# Designing a minibinder against LrpB

The target is the HTH-type transcriptional regulator LrpB from Paenibacillaceae.

Target sequence: MFSIDETDHKILQCLLEDATRSNKEIGLKVHLTGQAVGARIRKLEDWGIIEGRTLKWNPEKLGLTVHAMVTVFLKSQNAHGDLQMFASRDSRILEAHRVSGEGCYWLRVQVGSNEDLNAFLDDLLKYGNYKVSLSIGKIK

Starting minibinder sequence: SLSRKGRQLERAKEELQAAAPGMTVDEALNAVTEFQKMAKEELKLTSKDGLIVSVNSYDGKVSVEFDVPQSVYDKLDAMD

This is the structural model for those sequences.
């Protein structure tokens, strides 16, 4: 039976704070050898608790200054597959969810201007109506 | 019952809502951007205040929707 103990949780928290920490560094914090930490990390990866590692970046520094949350209300049931395919492939969409509340889908979009956002929304119109909220500040 | 700054916010809100049906989506996005600049620069509102402005496109019709928490009006009232 798969089981996660308190030490596994502590190791995960160490990596969530700073994924560049070595197994030895983590081991000092959780009172394990680096080898033991490595084995626990492999367990977390094998069981899918750790899905991968990536980096945080600042899109605004690259000119992508428009951050929008878009709720999509599909025009028909036939549009689900097409919208899901569009969302999975379009680089302007950073995050996409099928939602149970308002609308059918929620998209997080990052682009360089309102003109670029409008171009994206024009592409979206073939799937449905929408509501757009522009981010005015990131809190976390 | 609104303060002077609260009346400024409400007038800007009403004007944008009234104008939005005659706008393209692009025009509405730009107008919302200008509204947000006014709110920040003249009314001293920040993202923490929770004012939300949204552009809706339903069946080819453009509208603008506002969510203004009471705390925004309280802040504006205290500034007067």

Every structure and binding outcome here is computed rather than measured.

## Trial 1: Y58I

The model's output for Y58I is essentially unaltered binding to the target. Y58 sits on the binder's first strand, where it rests against target F73 and N129. Isoleucine keeps the N129 contact but gives up F73, and binder S54 also loses its packing against target K131. Aromatic rings often pair favorably, but this pairing seems to contribute little. The starting design remains the running best.

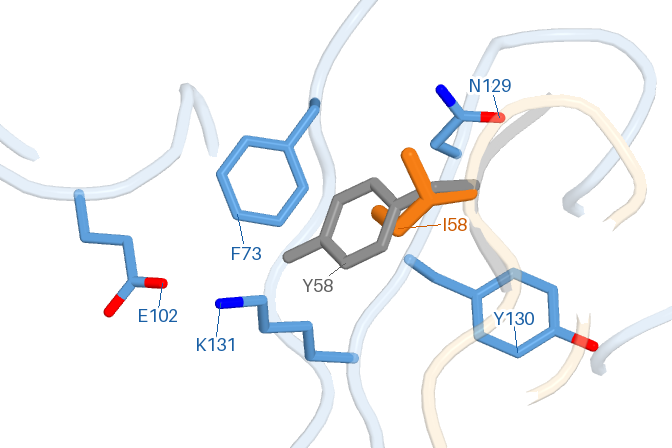
Y58I, with the old side chain in gray, the new one in orange, and target residues including F73, N129 and K131 in blue. Dashes in these pictures mark polar contacts in a single prediction; the description keeps to bonds found in a majority of the models.

## Trial 2: S57T

S57T enters as a predicted regression from the running best. Binder S57, also on the first strand, lies against target Y130 and shares a backbone hydrogen bond with it. With threonine, the model cannot place the binder reliably, so there are no new contacts to inspect. Threonine usually suits strands, but its extra methyl group branches close to the backbone and may crowd the spot where the chains meet. Serine stays.

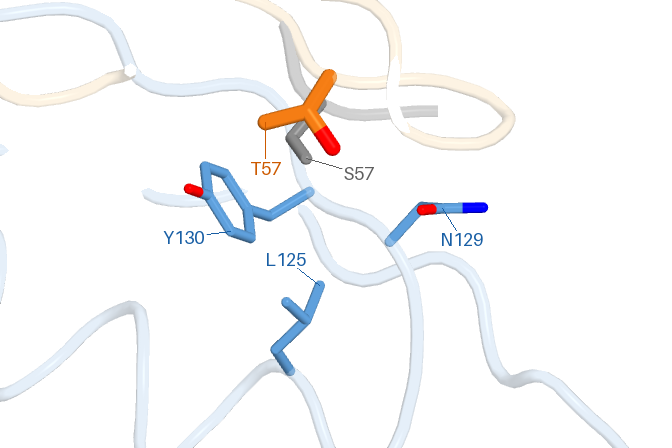
S57T beside target L125, N129 and Y130.

## Trial 3: Y58Q

With Y58Q in place, the binder is expected to bind the target much as before. Glutamine, like isoleucine, stays against target N129 and loses F73. A flexible polar side chain thus does about as well as a branched hydrophobic one or the original ring, which suggests a permissive position. The mutation is not carried forward.

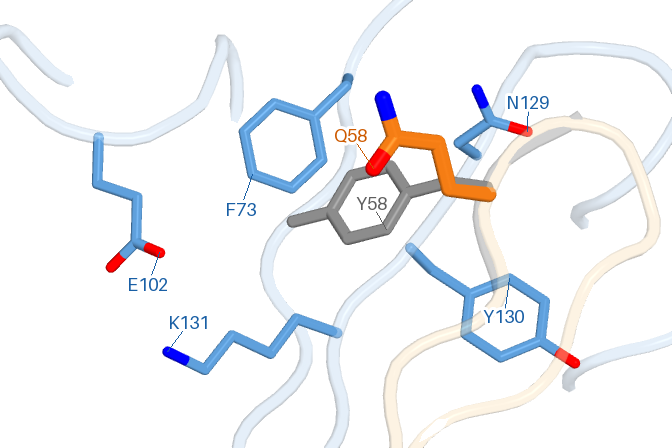
Y58Q with target F73, E102, N129, Y130 and K131.

## Trial 4: L29T and I52T

Set against the running best, the variant with L29T and I52T is inferior in predicted binding. L29, on the binder's second helix, nestles against target N114, L117 and N118 and has a backbone hydrogen bond to N114. Binder I52, on the first strand, only grazes target S133. The double mutant yields no trustworthy model of the complex.

Both mutations replace a hydrophobic side chain with a smaller, more polar one. L29T looks the likelier culprit given the contacts at stake, but I52T could disturb the binder's own fold, and this trial cannot separate them. Both are dropped.

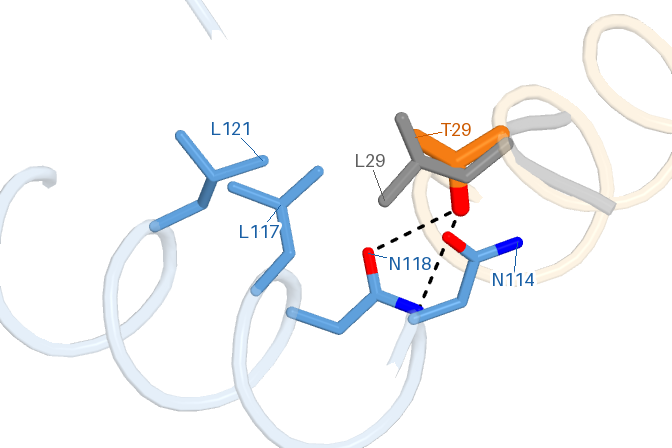
L29T among target N114, L117, N118 and L121.

## Trial 5: S57N

The short version for S57N: better predicted binding. Asparagine retains serine's backbone hydrogen bond and packing with target Y130, and adds a further hydrogen bond to that residue. Its amide reaches farther than a serine hydroxyl and can both donate and accept, which plausibly explains the gain. Unlike threonine, it also adds its bulk without branching next to the backbone. S57N becomes part of the running best.

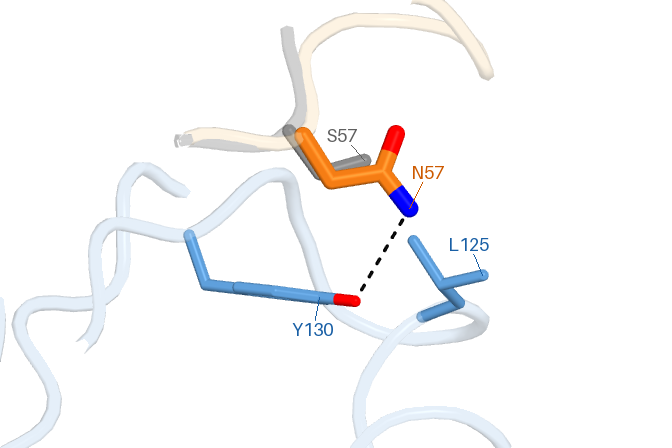
S57N next to target L125 and Y130.

## Trial 6: D59T

Consider D59T, which is predicted to worsen binding. D59 lies in the loop after the binder's first strand and hydrogen-bonds to target N129 through both backbone and side chain. The threonine variant has no dependable bound arrangement. A carboxylate is a good acceptor for an asparagine amide, and threonine's shorter, neutral hydroxyl may be unable to reproduce that geometry. D59 is retained.

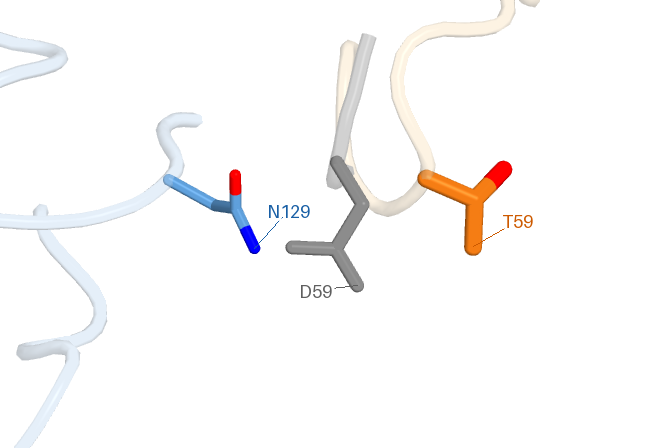
D59T and target N129.

## Trial 7: N30H and Q36W

For N30H together with Q36W, the model reports impaired binding. Both positions are on the binder's second helix. N30 hydrogen-bonds to target N114, whereas histidine hardly meets it. Tryptophan at binder position 36 leans on target I136, as glutamine already does.

The losses extend further: binder L29 gives up its backbone hydrogen bond and packing with target N114, and binder V25 parts from target N118. The helix appears to sit less well around N114, though either larger ring could be responsible. Neither mutation is kept.

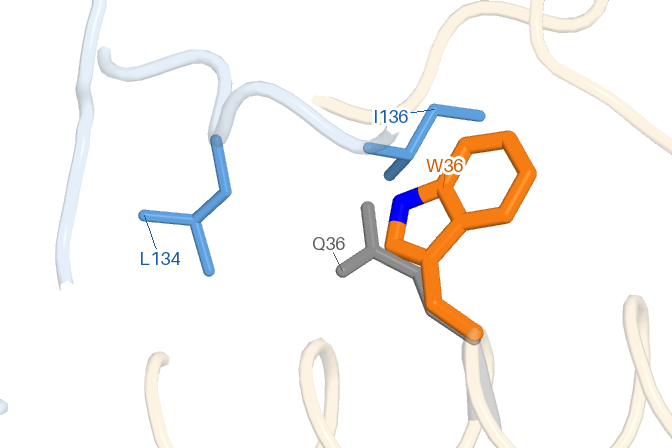
Q36W near target L134 and I136.

## Trial 8: L51F

L51F comes in with no real predicted change from the running best. L51, in a binder loop, only brushes target I136, and the larger phenylalanine makes fuller contact with it. A ring against an isoleucine is a reasonable hydrophobic match, and the contacts do not explain why it brings no benefit. Leucine stays.

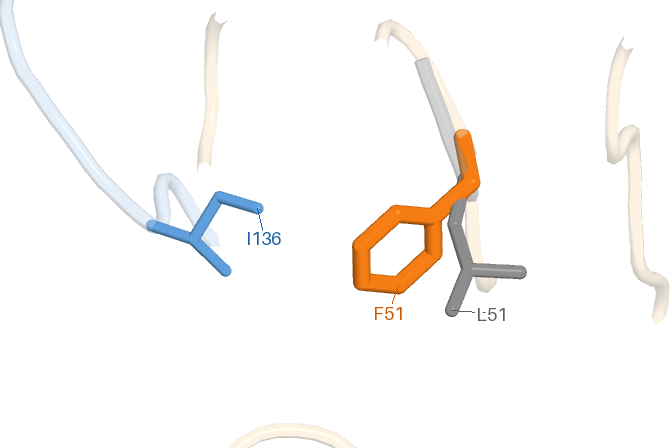
L51F alongside target I136.

## Trial 9: L29R

Carrying L29R, the binder is predicted to bind the target far less readily. Leucine's fit against target N114, L117 and N118 gives way to a complex the model cannot settle. This part of the target includes the hydrophobic L117, L121, V132 and L134. Arginine probably brings too much length here, along with a charge that is costly to remove from water. The running best keeps L29.

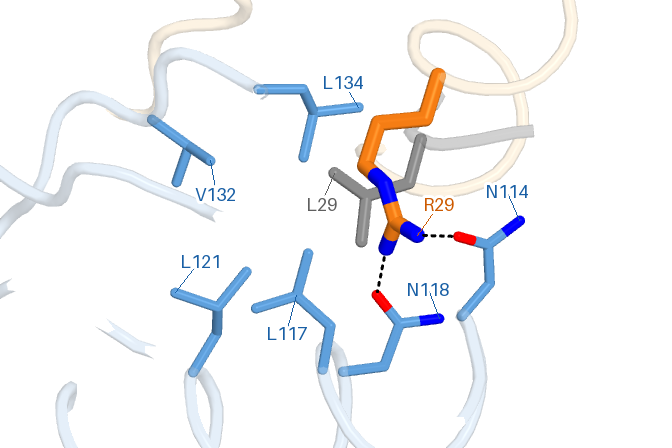
L29R with target N114, L117, N118, L121, V132 and L134.

## Trial 10: L29F

The L29F variant is compared with the running best, and its computed binding is inferior. Again, no reliable placement emerges to show what becomes of leucine's contacts with the target helix. The setback is smaller than with arginine, but hydrophobicity alone is apparently not enough. The site seems to select for shape too, and a flat, rigid ring may not fit where leucine does. L29 stays.

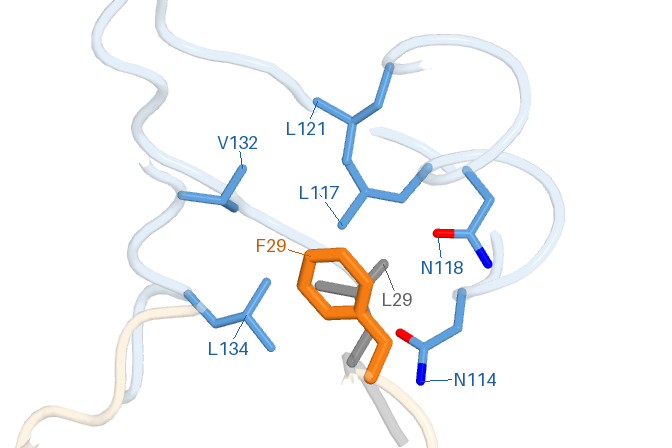
L29F amid target residues including N114, L117, N118 and L134.

## Trial 11: V55K

In short, V55K means far worse predicted binding. V55 is on the binder's first strand and pairs with target V132 through a backbone hydrogen bond. With lysine, the binder's position on the target becomes uncertain. Lysine has the same backbone groups, so the trouble presumably comes from its side chain, which would put a charge near target L121 and V132 and favors strands less than valine does. The mutation is discarded.

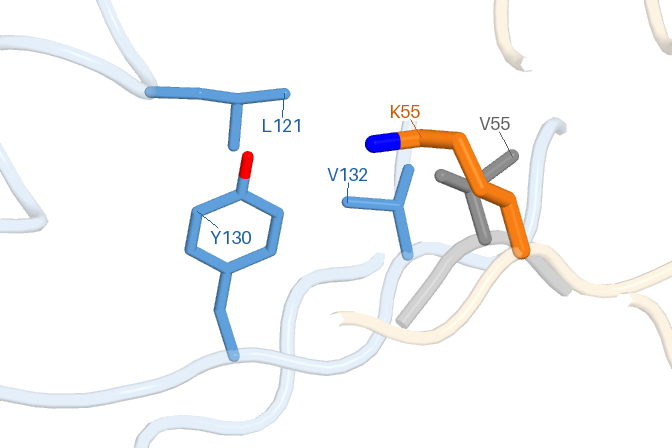
V55K near target L121, Y130 and V132.

## Trial 12: Y58K

Take Y58K, which in the model tends to leave binding alone. Lysine loses tyrosine's contact with target F73 and only skims N129. The same amino acid that is so costly at binder position 55 is tolerated here, possibly because its charge can stay in water. The running best is unchanged.

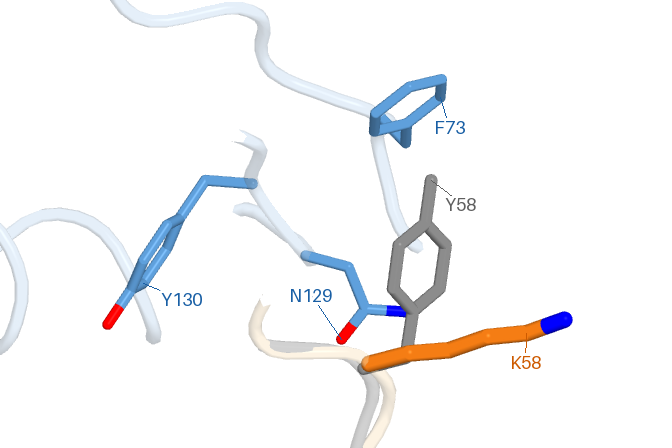
Y58K beside target F73, N129 and Y130.

## Trial 13: E65D

The model returns about the same binding for E65D. E65, on the binder's second strand, forms a salt bridge with target K131. Aspartate keeps the charge but is a methylene shorter and scarcely reaches the lysine. The bridge therefore seems dispensable, as is common for surface ion pairs that compete with water. E65 remains.

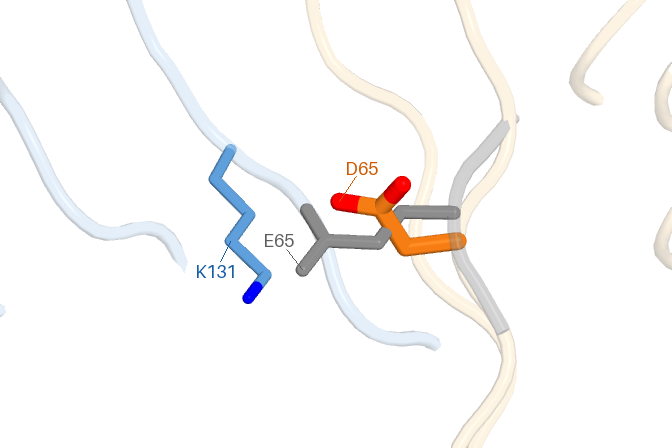
E65D and target K131.

## Trial 14: S47A and V55I

S47A and V55I enter together as a predicted improvement on the running best. In a binder loop, S47 touches target I136, while alanine lies against both I136 and G137. On the binder's first strand, isoleucine preserves valine's backbone hydrogen bond with target V132 and adds packing against it. Meanwhile, binder V25 and D26 lose their packing against target N118.

Isoleucine offers more hydrophobic surface with the same strand-friendly branching, and alanine may sit more comfortably than serine against a nonpolar loop. Either or both could account for the gain, and both are carried forward.

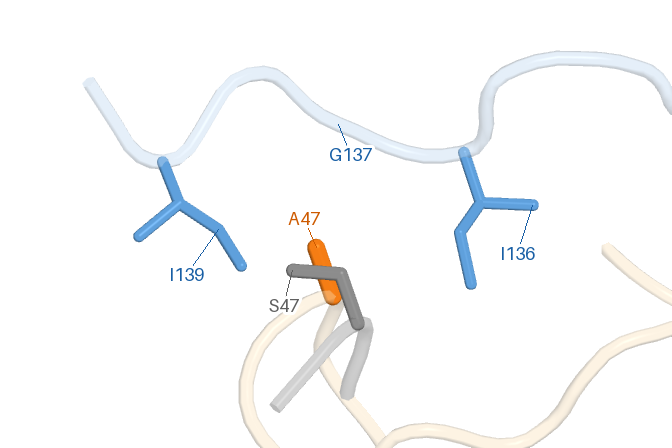
S47A with target I136, G137 and I139.

## Trial 15: D26L

With D26L, the binder is expected to bind the target far more readily. In the running best, D26 on the binder's second helix makes only glancing contact with target N114, E115 and N118. Leucine settles against all of them, and binder L29 now also reaches target L134.

Two effects may combine here. Removing aspartate takes a negative charge away from the acidic target E115, and leucine supplies a nonpolar surface to fit against the target helix. Even polar residues have methylene groups that a hydrophobic side chain can cover. D26L joins the running best.

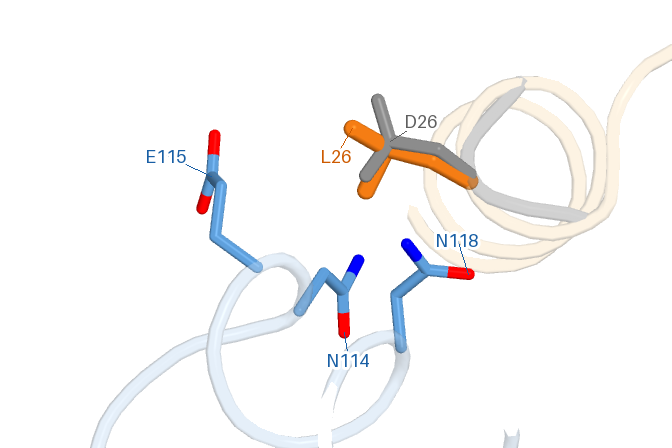
D26L facing target N114, E115 and N118.

## Trial 16: Y58R

Set beside the running best, the Y58R variant is practically indistinguishable in predicted binding. Arginine keeps tyrosine's contact with target N129 and loses the one with F73. Every replacement tried at this position gives up F73 at no clear cost, which strengthens the inference that the ring is optional. Tyrosine stays.

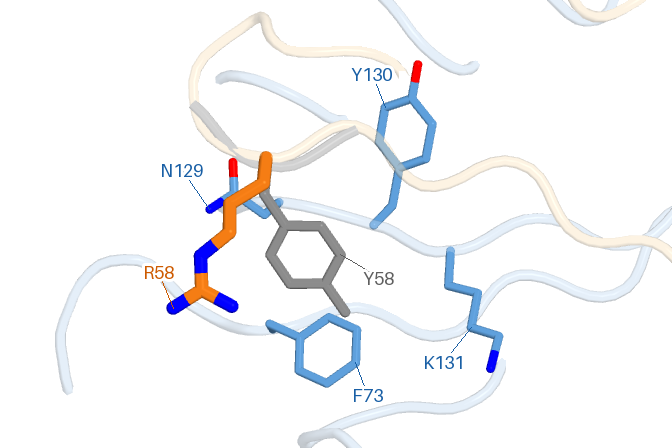
Y58R with target F73, N129, Y130 and K131.

## Trial 17: V53T

The short version for V53T: likely no change, according to the prediction. V53, on the binder's first strand, has only marginal contact with target V132, S133 and L134, and the same holds for threonine. The two are similar in size and branching, so the new hydroxyl probably has little to gain or disrupt at the interface. Valine is kept.

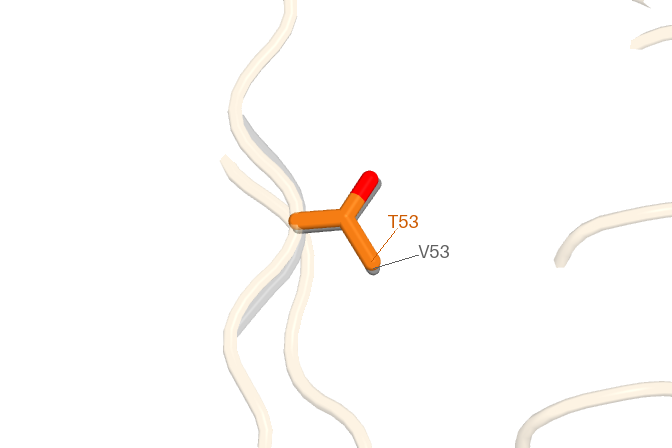
V53T, with no target residue close enough to be drawn.

## The final design

The best design overall carries D26L, S47A, V55I and S57N. It is predicted to bind far better than the starting design, and its interface is modelled with confidence.

Final sequence: SLSRKGRQLERAKEELQAAAPGMTVLEALNAVTEFQKMAKEELKLTAKDGLIVSINNYDGKVSVEFDVPQSVYDKLDAMD

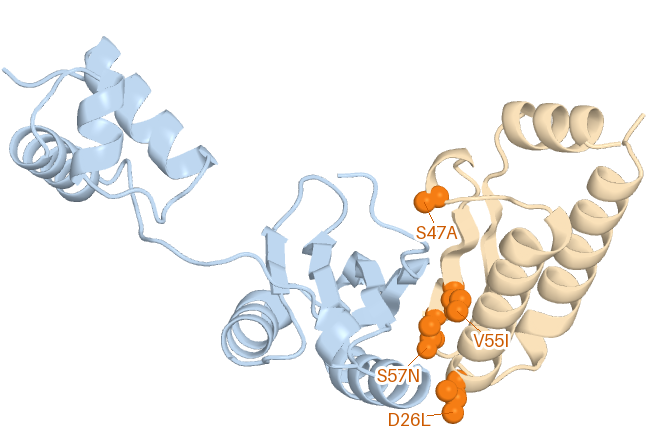
The whole final complex, with the target in pale blue, the binder in pale orange, and the side chains that differ from the start as orange spheres.

## What this target wants from a binder

The predictions favor a binder that pairs a strand with the target strand around Y130 and V132, and lays a helix against target N114 through N118.

On the binder helix, they favor leucine at positions 26 and 29. Leucine in place of aspartate at 26, next to target E115, gives the largest predicted gain, while at 29 leucine outperforms both phenylalanine and arginine. The small polar side chains of binder N30 and T33 supply hydrogen bonds to target N114, though neither is tested alone.

Along the binder strand and the loop after it, the preference is for a branched hydrophobic residue at 55 beside target V132, asparagine at 57 for target Y130, and aspartate at 59 for target N129. Isoleucine at 55 is favored in combination with alanine at 47, which meets target I136 and G137.

The predictions argue most strongly against long, positively charged side chains at binder positions 29 and 55. They also disfavor threonine at 57 or 59, L29T with I52T, and N30H with Q36W. Binder position 58 accepts varied chemistry, and the conservative mutations tried at 51, 53 and 65 make little difference, so gaining or losing a contact does not always shift predicted binding.